# Nanobody variants against Streptomyces PemK

A histidine in a surface loop, with an arginine on a nearby strand, marks this site on the Streptomyces growth inhibitor PemK. Every structure and binding outcome described here is computed, and none is measured.

Target sequence: MKRGSVWEVPVGEATRTVVVLSIDEVNTKFQAAVCLLLHPAGAYPDTLVSVPITDPVQAVAVPVNITQYAARRFENAKRLGAVTPETMERIERAVRSVLGL

Starting nanobody (VHH): QVQLVESGGGMVQPGGSLRLSCAASGFTFSKYYMSWVRRAPGKGPEWVSTISPDGSATSYADSVKGRFTISRDNAKNTLYLQMNSLKPEDTALYYCTAYEPGFEDSRYDPKQYWGQGTQVTVSS

In silico complex, binder last:
């Protein structure tokens, strides 16, 4: 799982759509990825930190939904593509804002 | 039991207008994000528009901006979509959806509820 890639990850009976935040070297060393959960397109239009995604899927990232998944969870996941570099920069700025960095 | 019932679909000529309605019950309507999603023949679902719980914020897909207006009446538990300047490309089954308000912890999977849809057909 590479930074900026978007996946449908099975979690119990549900499927979660996520974007990978952590850098590839960290993901490999720790066999895990730090991710953001994605919401349905158009969700949360009234926040300053919502980041719309149109490619590879229509979704919204909101930085408070940071989570961690072990690399094993991606073995049965479906890769949907990667966000554009421009979208990834907007996600980074929103994450920095939420974390006070 | 959450229920979302769409109405107001039909056949209309290009350039025409329609107003869709969605009657909601089984939840506190004024606390939910409400959306319209459409499914054209042979295509997957396409998000159209979303309105915040109090109606103060709206968003639209680029393909409908300037032509469609989402609104809600929280006193009547009803969501609306005014569709103007309709094009053949707008032909689809239009669904009302409700999305759970707020952010749960990372183990919680927020739910999105769907209606059965109302058909809109734009043809000459």
């Amino acid at each position: 799982m590479k930074r900026g890639s978007v996946w449908e990850v099975p979690v119990g009976e549900a499927t979660r759509t996520v974007v990978v935040l952590s850098i590839d070297e960290v993901n490999t060393k720790f066999q895990a990825a730090v991710c953001l959960l994605l919401h349905p397109a158009g969700a949360y239009p009234d926040t300053l930190v919502s980041v719309p995604i149109t490619d590879p899927v229509q979704a919204v990232a909101v930085p408070v939904n940071i989570t961690q998944y072990a690399a094993r969870r991606f073995e049965n996941a479906k890769r949907l593509g990667a966000v554009t570099p421009e979208t990834m920069e907007r996600i980074e700025r929103a994450v920095r804002s939420v974390l006070g960095l | 039991q959450v229920q979302l019932v769409e109405s107001g679909g039909g056949m209309v000529q290009p350039g025409g207008s329609l107003r869709l309605s969605c009657a909601a019950s089984g939840f506190t309507f004024s606390k939910y994000y409400m959306s319209w999603v459409r499914r054209a023949p042979g295509k997957g679902p396409e998000w159209v528009s979303t309105i915040s719980p109090d109606g103060s914020a709206t968003s639209y897909a680029d393909s409908v901006k300037g032509r469609f207006t989402i609104s809600r009446d929280n006193a009547k538990n009803t969501l609306y979509l005014q569709m103007n300047s309709l094009k053949p490309e707008d032909t689809a089954l239009y669904y009302c959806t409700a999305y759970e308000p707020g952010f749960e912890d990372s183990r919680y999977d927020p739910k999105q509820y769907w209606g059965q849809g109302t058909q809109v057909t734009v043809s000459s």

Numbering runs sequentially along each chain, without an antibody scheme. In the starting model, binder Tyr99 and Phe103 in CDR3 meet target His39, while binder Tyr33, Trp47, Thr50 and Ala57 line the target loop from Ala41 to Asp46. Binder Asp109 forms a salt bridge with target Arg16. Each variant is built on the reference, the best design so far, and all substitutions are in the binder.

1. Ala57Asp + Tyr108Asp + Asp109Glu lowers predicted affinity. In the reference, binder Ala57 rests against target Pro45 and Asp46, and binder Tyr108 grazes target Arg16 beside the salt bridge. A new carboxylate may repel target Asp46, but the variant has no reliable pose to confirm this.

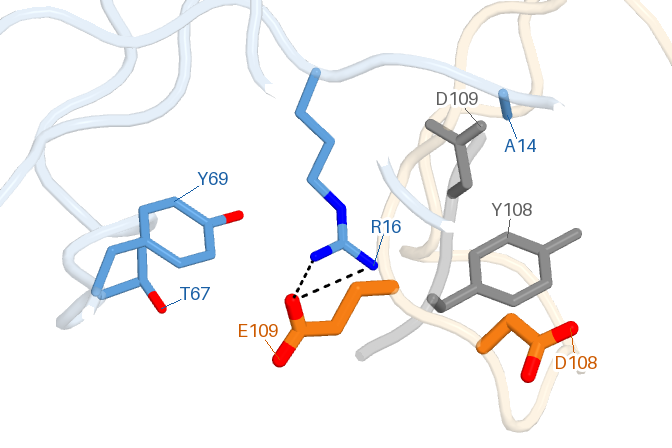
Asp109Glu and Tyr108Asp near target Ala14, Arg16, Thr67 and Tyr69, with old side chains gray, new ones orange and target residues blue. Throughout, dashed lines are the polar contacts of just the one model drawn; the description keeps to bonds found in a majority of the models.

2. With Thr58Lys + Tyr99Leu + Asp109Glu, predicted affinity is much lower. Binder Thr58 has no lasting contact, whereas Tyr99 hydrogen-bonds to target His39 and lies against His39, Pro40 and Ala43. Leucine lacks both ring and hydroxyl, a plausible cost, though the new contacts are uncertain.

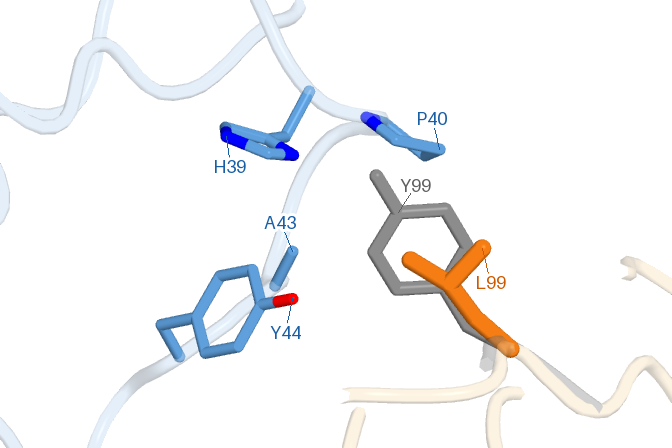
Tyr99Leu overlaid on the reference pose, with target His39, Pro40, Ala43 and Tyr44.

3. Tyr32Phe + Ser106Pro + Tyr108Asp gives far lower predicted affinity. Binder Tyr32 makes no stable contact, but the backbone of binder Ser106 hydrogen-bonds to target Arg16. Proline and a nearby new charge might together reshape CDR3; the variant cannot be placed well enough to tell.

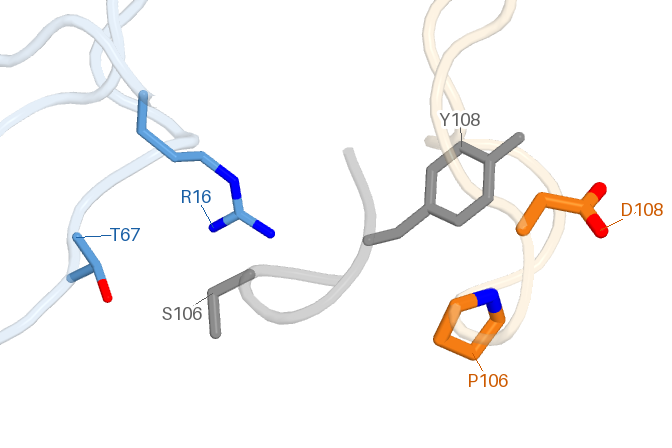
Ser106Pro and Tyr108Asp on the reference pose, beside target Arg16 and Thr67.

4. For Thr50Leu + Ala57Trp + Asp109Glu, predicted affinity is sharply lower. The small CDR2 residues Thr50 and Ala57 fit against the target loop, the first at Gly42 and the second at Pro45 and Asp46. Larger side chains may crowd this close approach, and no dependable pose emerges.

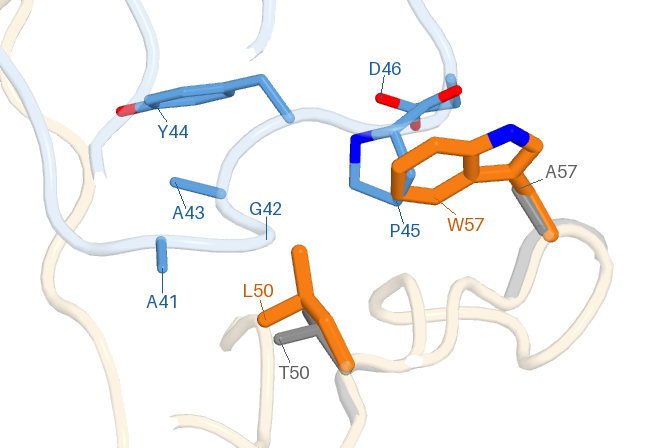
Thr50Leu and Ala57Trp on the reference pose, along target Ala41 to Asp46.

5. Ser52Leu + Ala57Tyr + Tyr108Asp also has much lower predicted affinity. Binder Ser52 only brushes target Asp46, which binder Ala57 touches too. Leucine and tyrosine could hem in that carboxylate and hinder its hydration, but the pose is unresolved and Tyr108Asp may contribute.

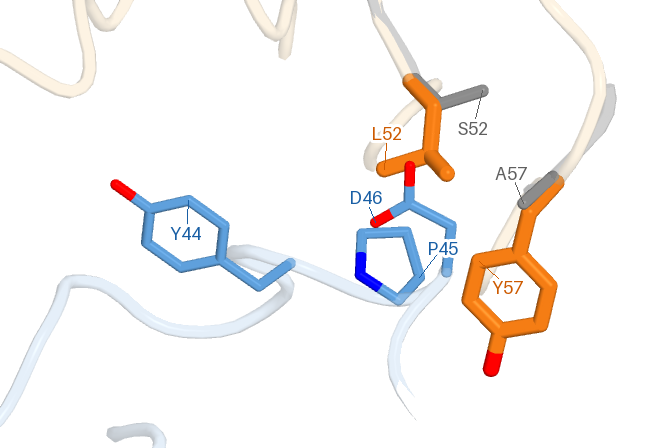
Ala57Tyr and Ser52Leu on the reference pose, near target Tyr44, Pro45 and Asp46.

6. Asp109Glu + Tyr113Trp leaves predicted affinity about the same. The longer glutamate trades the salt bridge for packing against target Arg16 and a hydrogen bond to the backbone of target Thr15, perhaps an even exchange. Neither aromatic at binder position 113 keeps a target contact. The starting design remains the reference.

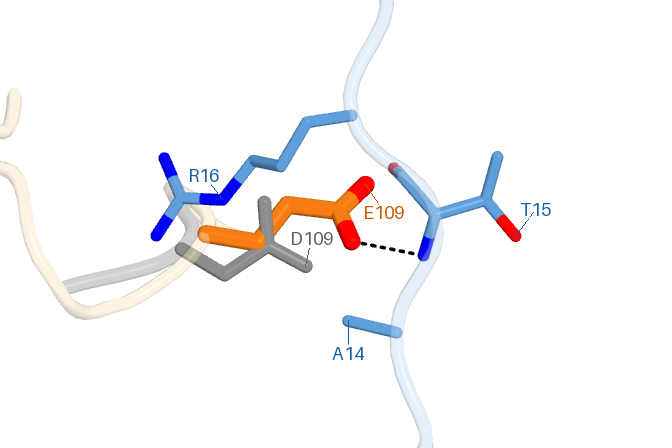
Asp109Glu beside target Ala14, Thr15 and Arg16.

7. Thr50Trp + Ser59Leu + Ser106Asp brings predicted affinity far lower. Binder Thr50 sits on target Gly42, and binder Ser59 skims target Gly42 and Pro45, so an indole and a leucine may overfill the space. Without a trustworthy pose, the fate of the backbone bond from binder position 106 to target Arg16 is unknown.

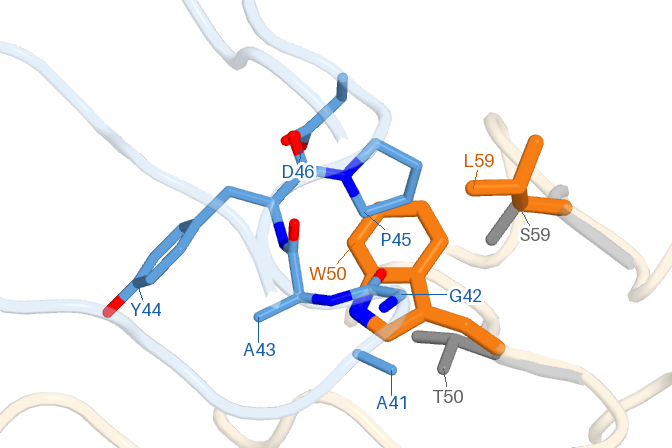
Thr50Trp and Ser59Leu on the reference pose, facing target Ala41 to Asp46.

8. With Thr50Tyr + Pro101Phe + Phe103Leu, predicted affinity is lower. Binder Phe103 nestles among target His39, Tyr44, Val62, Val64 and Asn65, and binder Pro101 lightly touches target Tyr44. Leucine may fill that patch less well while the new rings add bulk elsewhere, though the variant's placement is uncertain.

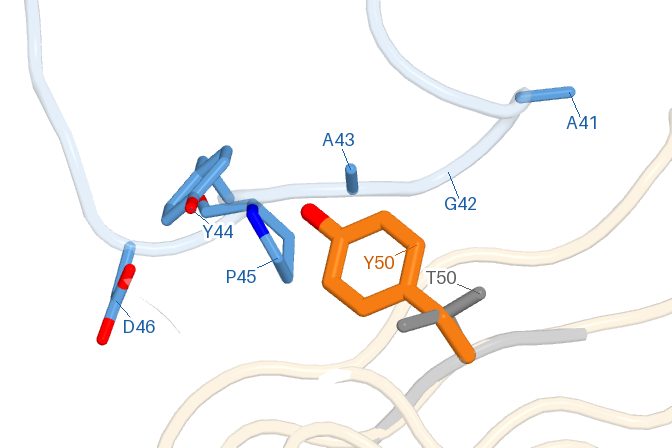
Thr50Tyr on the reference pose, with target Ala41 to Asp46.

9. Tyr99Arg + Pro101Glu lowers predicted affinity greatly. Charged, flexible side chains replace the binder rings facing target His39, Pro40, Ala43 and Tyr44. This largely uncharged patch probably offers little in return for stripping water from them, and the model settles on no clear pose.

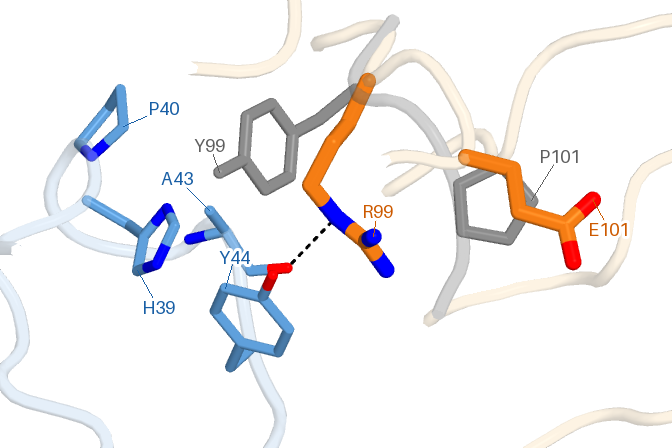
Tyr99Arg and Pro101Glu near target His39, Pro40, Ala43 and Tyr44.

10. For Thr58Lys + Glu100Asn + Asp109Glu, predicted affinity is higher. Binder Glu109 leaves the salt bridge to lie against target Val11 and Gly12 and hydrogen-bond to the backbone of target Glu13. Binder Lys58 just reaches target Pro45, while position 100 has no lasting contact before or after.

Elsewhere, target Arg16 exchanges its bond to the binder's Ser106 backbone for one to the Pro101 backbone and gains packing from binder Phe103. Binder Pro110 meets target Ala14, and binder Gln112 leaves target Pro40. Removing the charge at position 100 may let CDR3 settle differently, but no substitution is isolated. All three carry forward in the new reference.

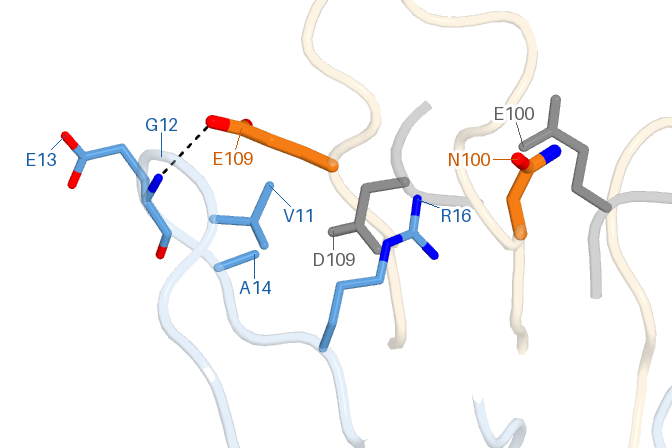
Asp109Glu and Glu100Asn with target Val11 to Ala14 and Arg16.

11. Tyr33Val + Gly102Asp + Glu109Trp has much lower predicted affinity than this reference. Binder Tyr33 covers target Ala43 and Tyr44, which valine may not reach, and binder Gly102 grazes target Arg16. Tryptophan also removes the carboxylate lying by the backbone of target Glu13. The uncertain pose leaves these possible costs unseparated.

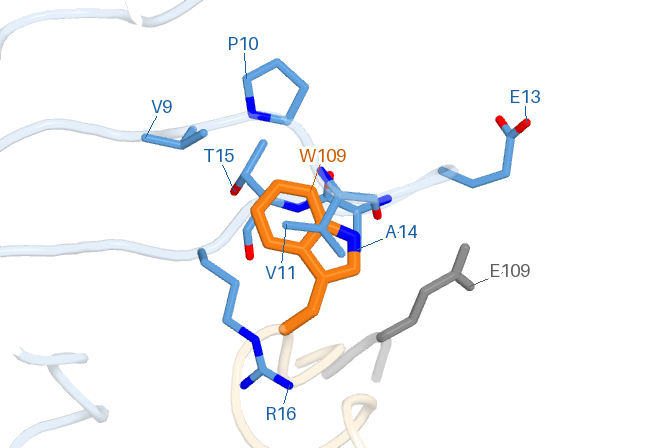
Glu109Trp on the reference pose, near target Val11, Glu13, Ala14 and Arg16.

12. With Tyr33Phe + Tyr99Phe, predicted affinity is far lower. Both rings remain and only their hydroxyls go, yet the binder no longer docks convincingly. Losing the hydrogen bond from binder Tyr99 to target His39 is a likely reason, although the hydroxyl of binder Tyr33 may matter too.

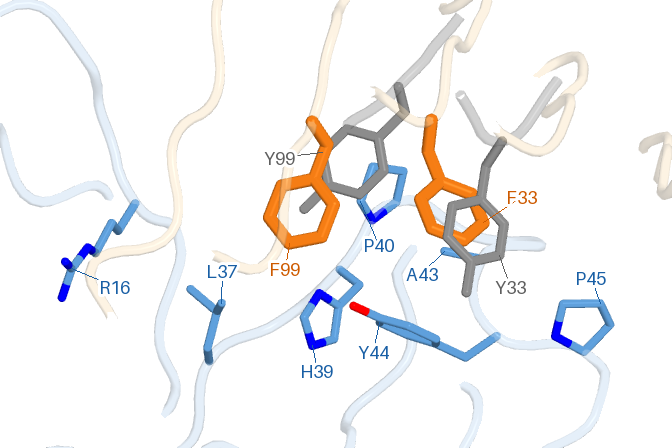
Tyr99Phe and Tyr33Phe among target His39, Pro40, Ala43, Tyr44 and Pro45.

13. Phe103His + Glu109Val gives sharply lower predicted affinity. In the reference, binder Phe103 contacts target Arg16, Leu37, His39 and Asn65. The smaller, more polar histidine may pack less well there, and valine's side chain cannot hydrogen-bond to target Glu13. The new contacts cannot be assigned reliably.

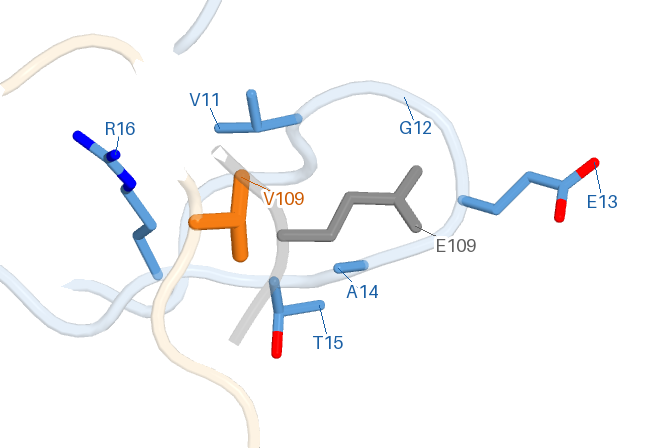
Glu109Val alongside target Val11 to Arg16.

14. For Tyr33Glu + Ala57Val + Arg107Leu, predicted affinity is much lower. Glutamate removes the ring over target Ala43 and Tyr44 and may repel nearby target Asp46. Valine adds branching beside target Pro45, while binder Arg107 has only a glancing contact with target Val11 to lose. No secure pose distinguishes these effects.

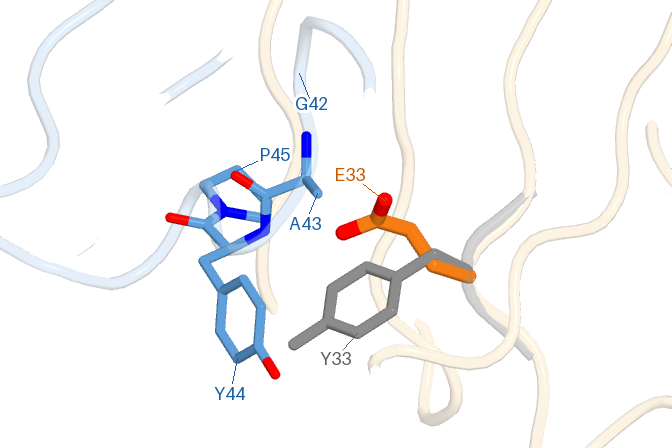
Tyr33Glu on the reference pose, with target Gly42 to Pro45.

15. Tyr99Phe + Gly102Trp lowers predicted affinity by a wide margin. The hydroxyl that bonds to target His39 is again missing, and a bulky indole replaces a flexible glycine beside target Arg16. Either could explain why the pose becomes ill-defined.

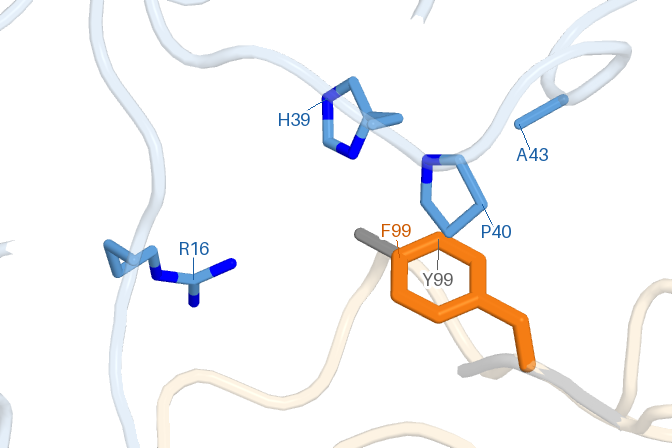
Tyr99Phe on the reference pose, near target Arg16, His39, Pro40 and Ala43.

16. Lys58Thr + Tyr108Asp + Pro110Glu yields far lower predicted affinity. In the reference, the backbone of binder Tyr108 bonds to target Arg16, and binder Pro110 rests on target Ala14 and Arg16. Replacing both with acids may disturb the loop shape behind these contacts, whereas Lys58Thr risks only a faint touch on target Pro45. The variant's own pose is unreliable.

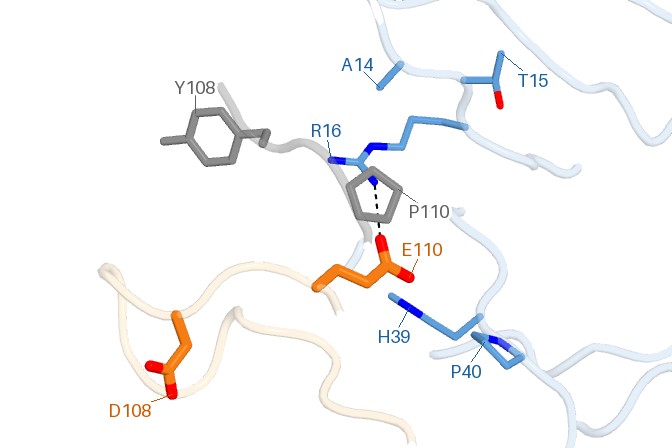
Pro110Glu and Tyr108Asp on the reference pose, with target Ala14 to Arg16, His39 and Pro40.

17. With Ser106Pro + Tyr113Trp, predicted affinity is higher. The pose shifts, and binder Trp113 lies against target Glu13 and Ala14, where tyrosine makes no stable contact. Binder position 106 has no lasting partner either way, so proline may act by stiffening CDR3. Binder Tyr33 moves from target Tyr44 to Gly42, binder Trp47 moves from target Gly42 to Gln58, and binder Ala57 leaves target Pro45. Binder Arg39 also approaches target Lys78, a possible repulsion.

Both substitutions appear earlier without a gain, in variants 3 and 6, so their value seems to depend on each other or on the surrounding sequence. Both are kept.

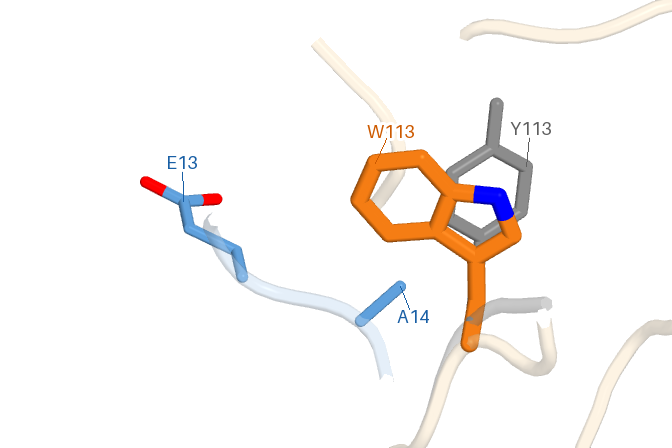
Tyr113Trp beside target Glu13 and Ala14, with the old binder laid onto the new pose.

Variant 17 is the best overall, carrying Thr58Lys + Glu100Asn + Ser106Pro + Asp109Glu + Tyr113Trp. Its predicted affinity is much higher than that of the start, and its interface is modelled with moderate confidence.

Final sequence: QVQLVESGGGMVQPGGSLRLSCAASGFTFSKYYMSWVRRAPGKGPEWVSTISPDGSAKSYADSVKGRFTISRDNAKNTLYLQMNSLKPEDTALYYCTAYNPGFEDPRYEPKQWWGQGTQVTVSS

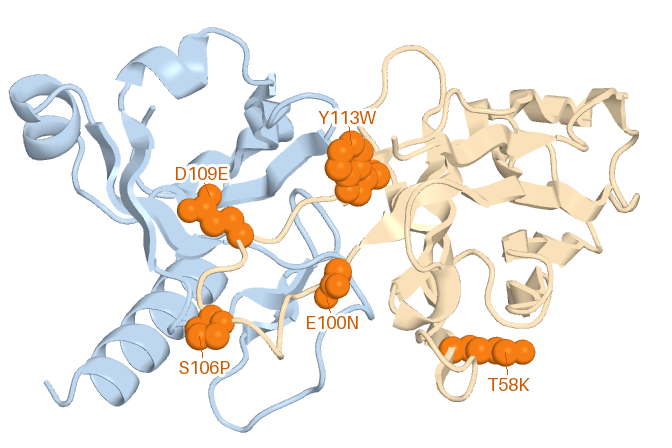
The final complex, with the target pale blue, the binder pale orange and side chains that differ from the start as orange spheres.

At the target loop, the predictions favor a tyrosine at binder position 99, bonding to target His39 and covering Pro40 and Ala43. Binder Tyr33, Trp47 and Phe103 supply aromatic packing along the same loop, helped by Pro101, and the small, polar binder Thr50 bonds to the backbone of target Ala41.

Along target Glu13 to Arg16, they favor an acid at binder position 109, which forms a salt bridge with target Arg16 in the final model. Binder Pro110 adds packing on target Leu37, binder Gln112 pairs its backbone with that of target Thr15, and binder Trp113 covers target Glu13 and Ala14, in a design that also carries Lys58, Asn100 and Pro106.

The predictions disfavor extra bulk at binder positions 50 and 57, aspartate at 108, replacement of Gly102 or Phe103, and loss of the tyrosines at 33 and 99. Each of these preferences is inferred from variants carrying several substitutions.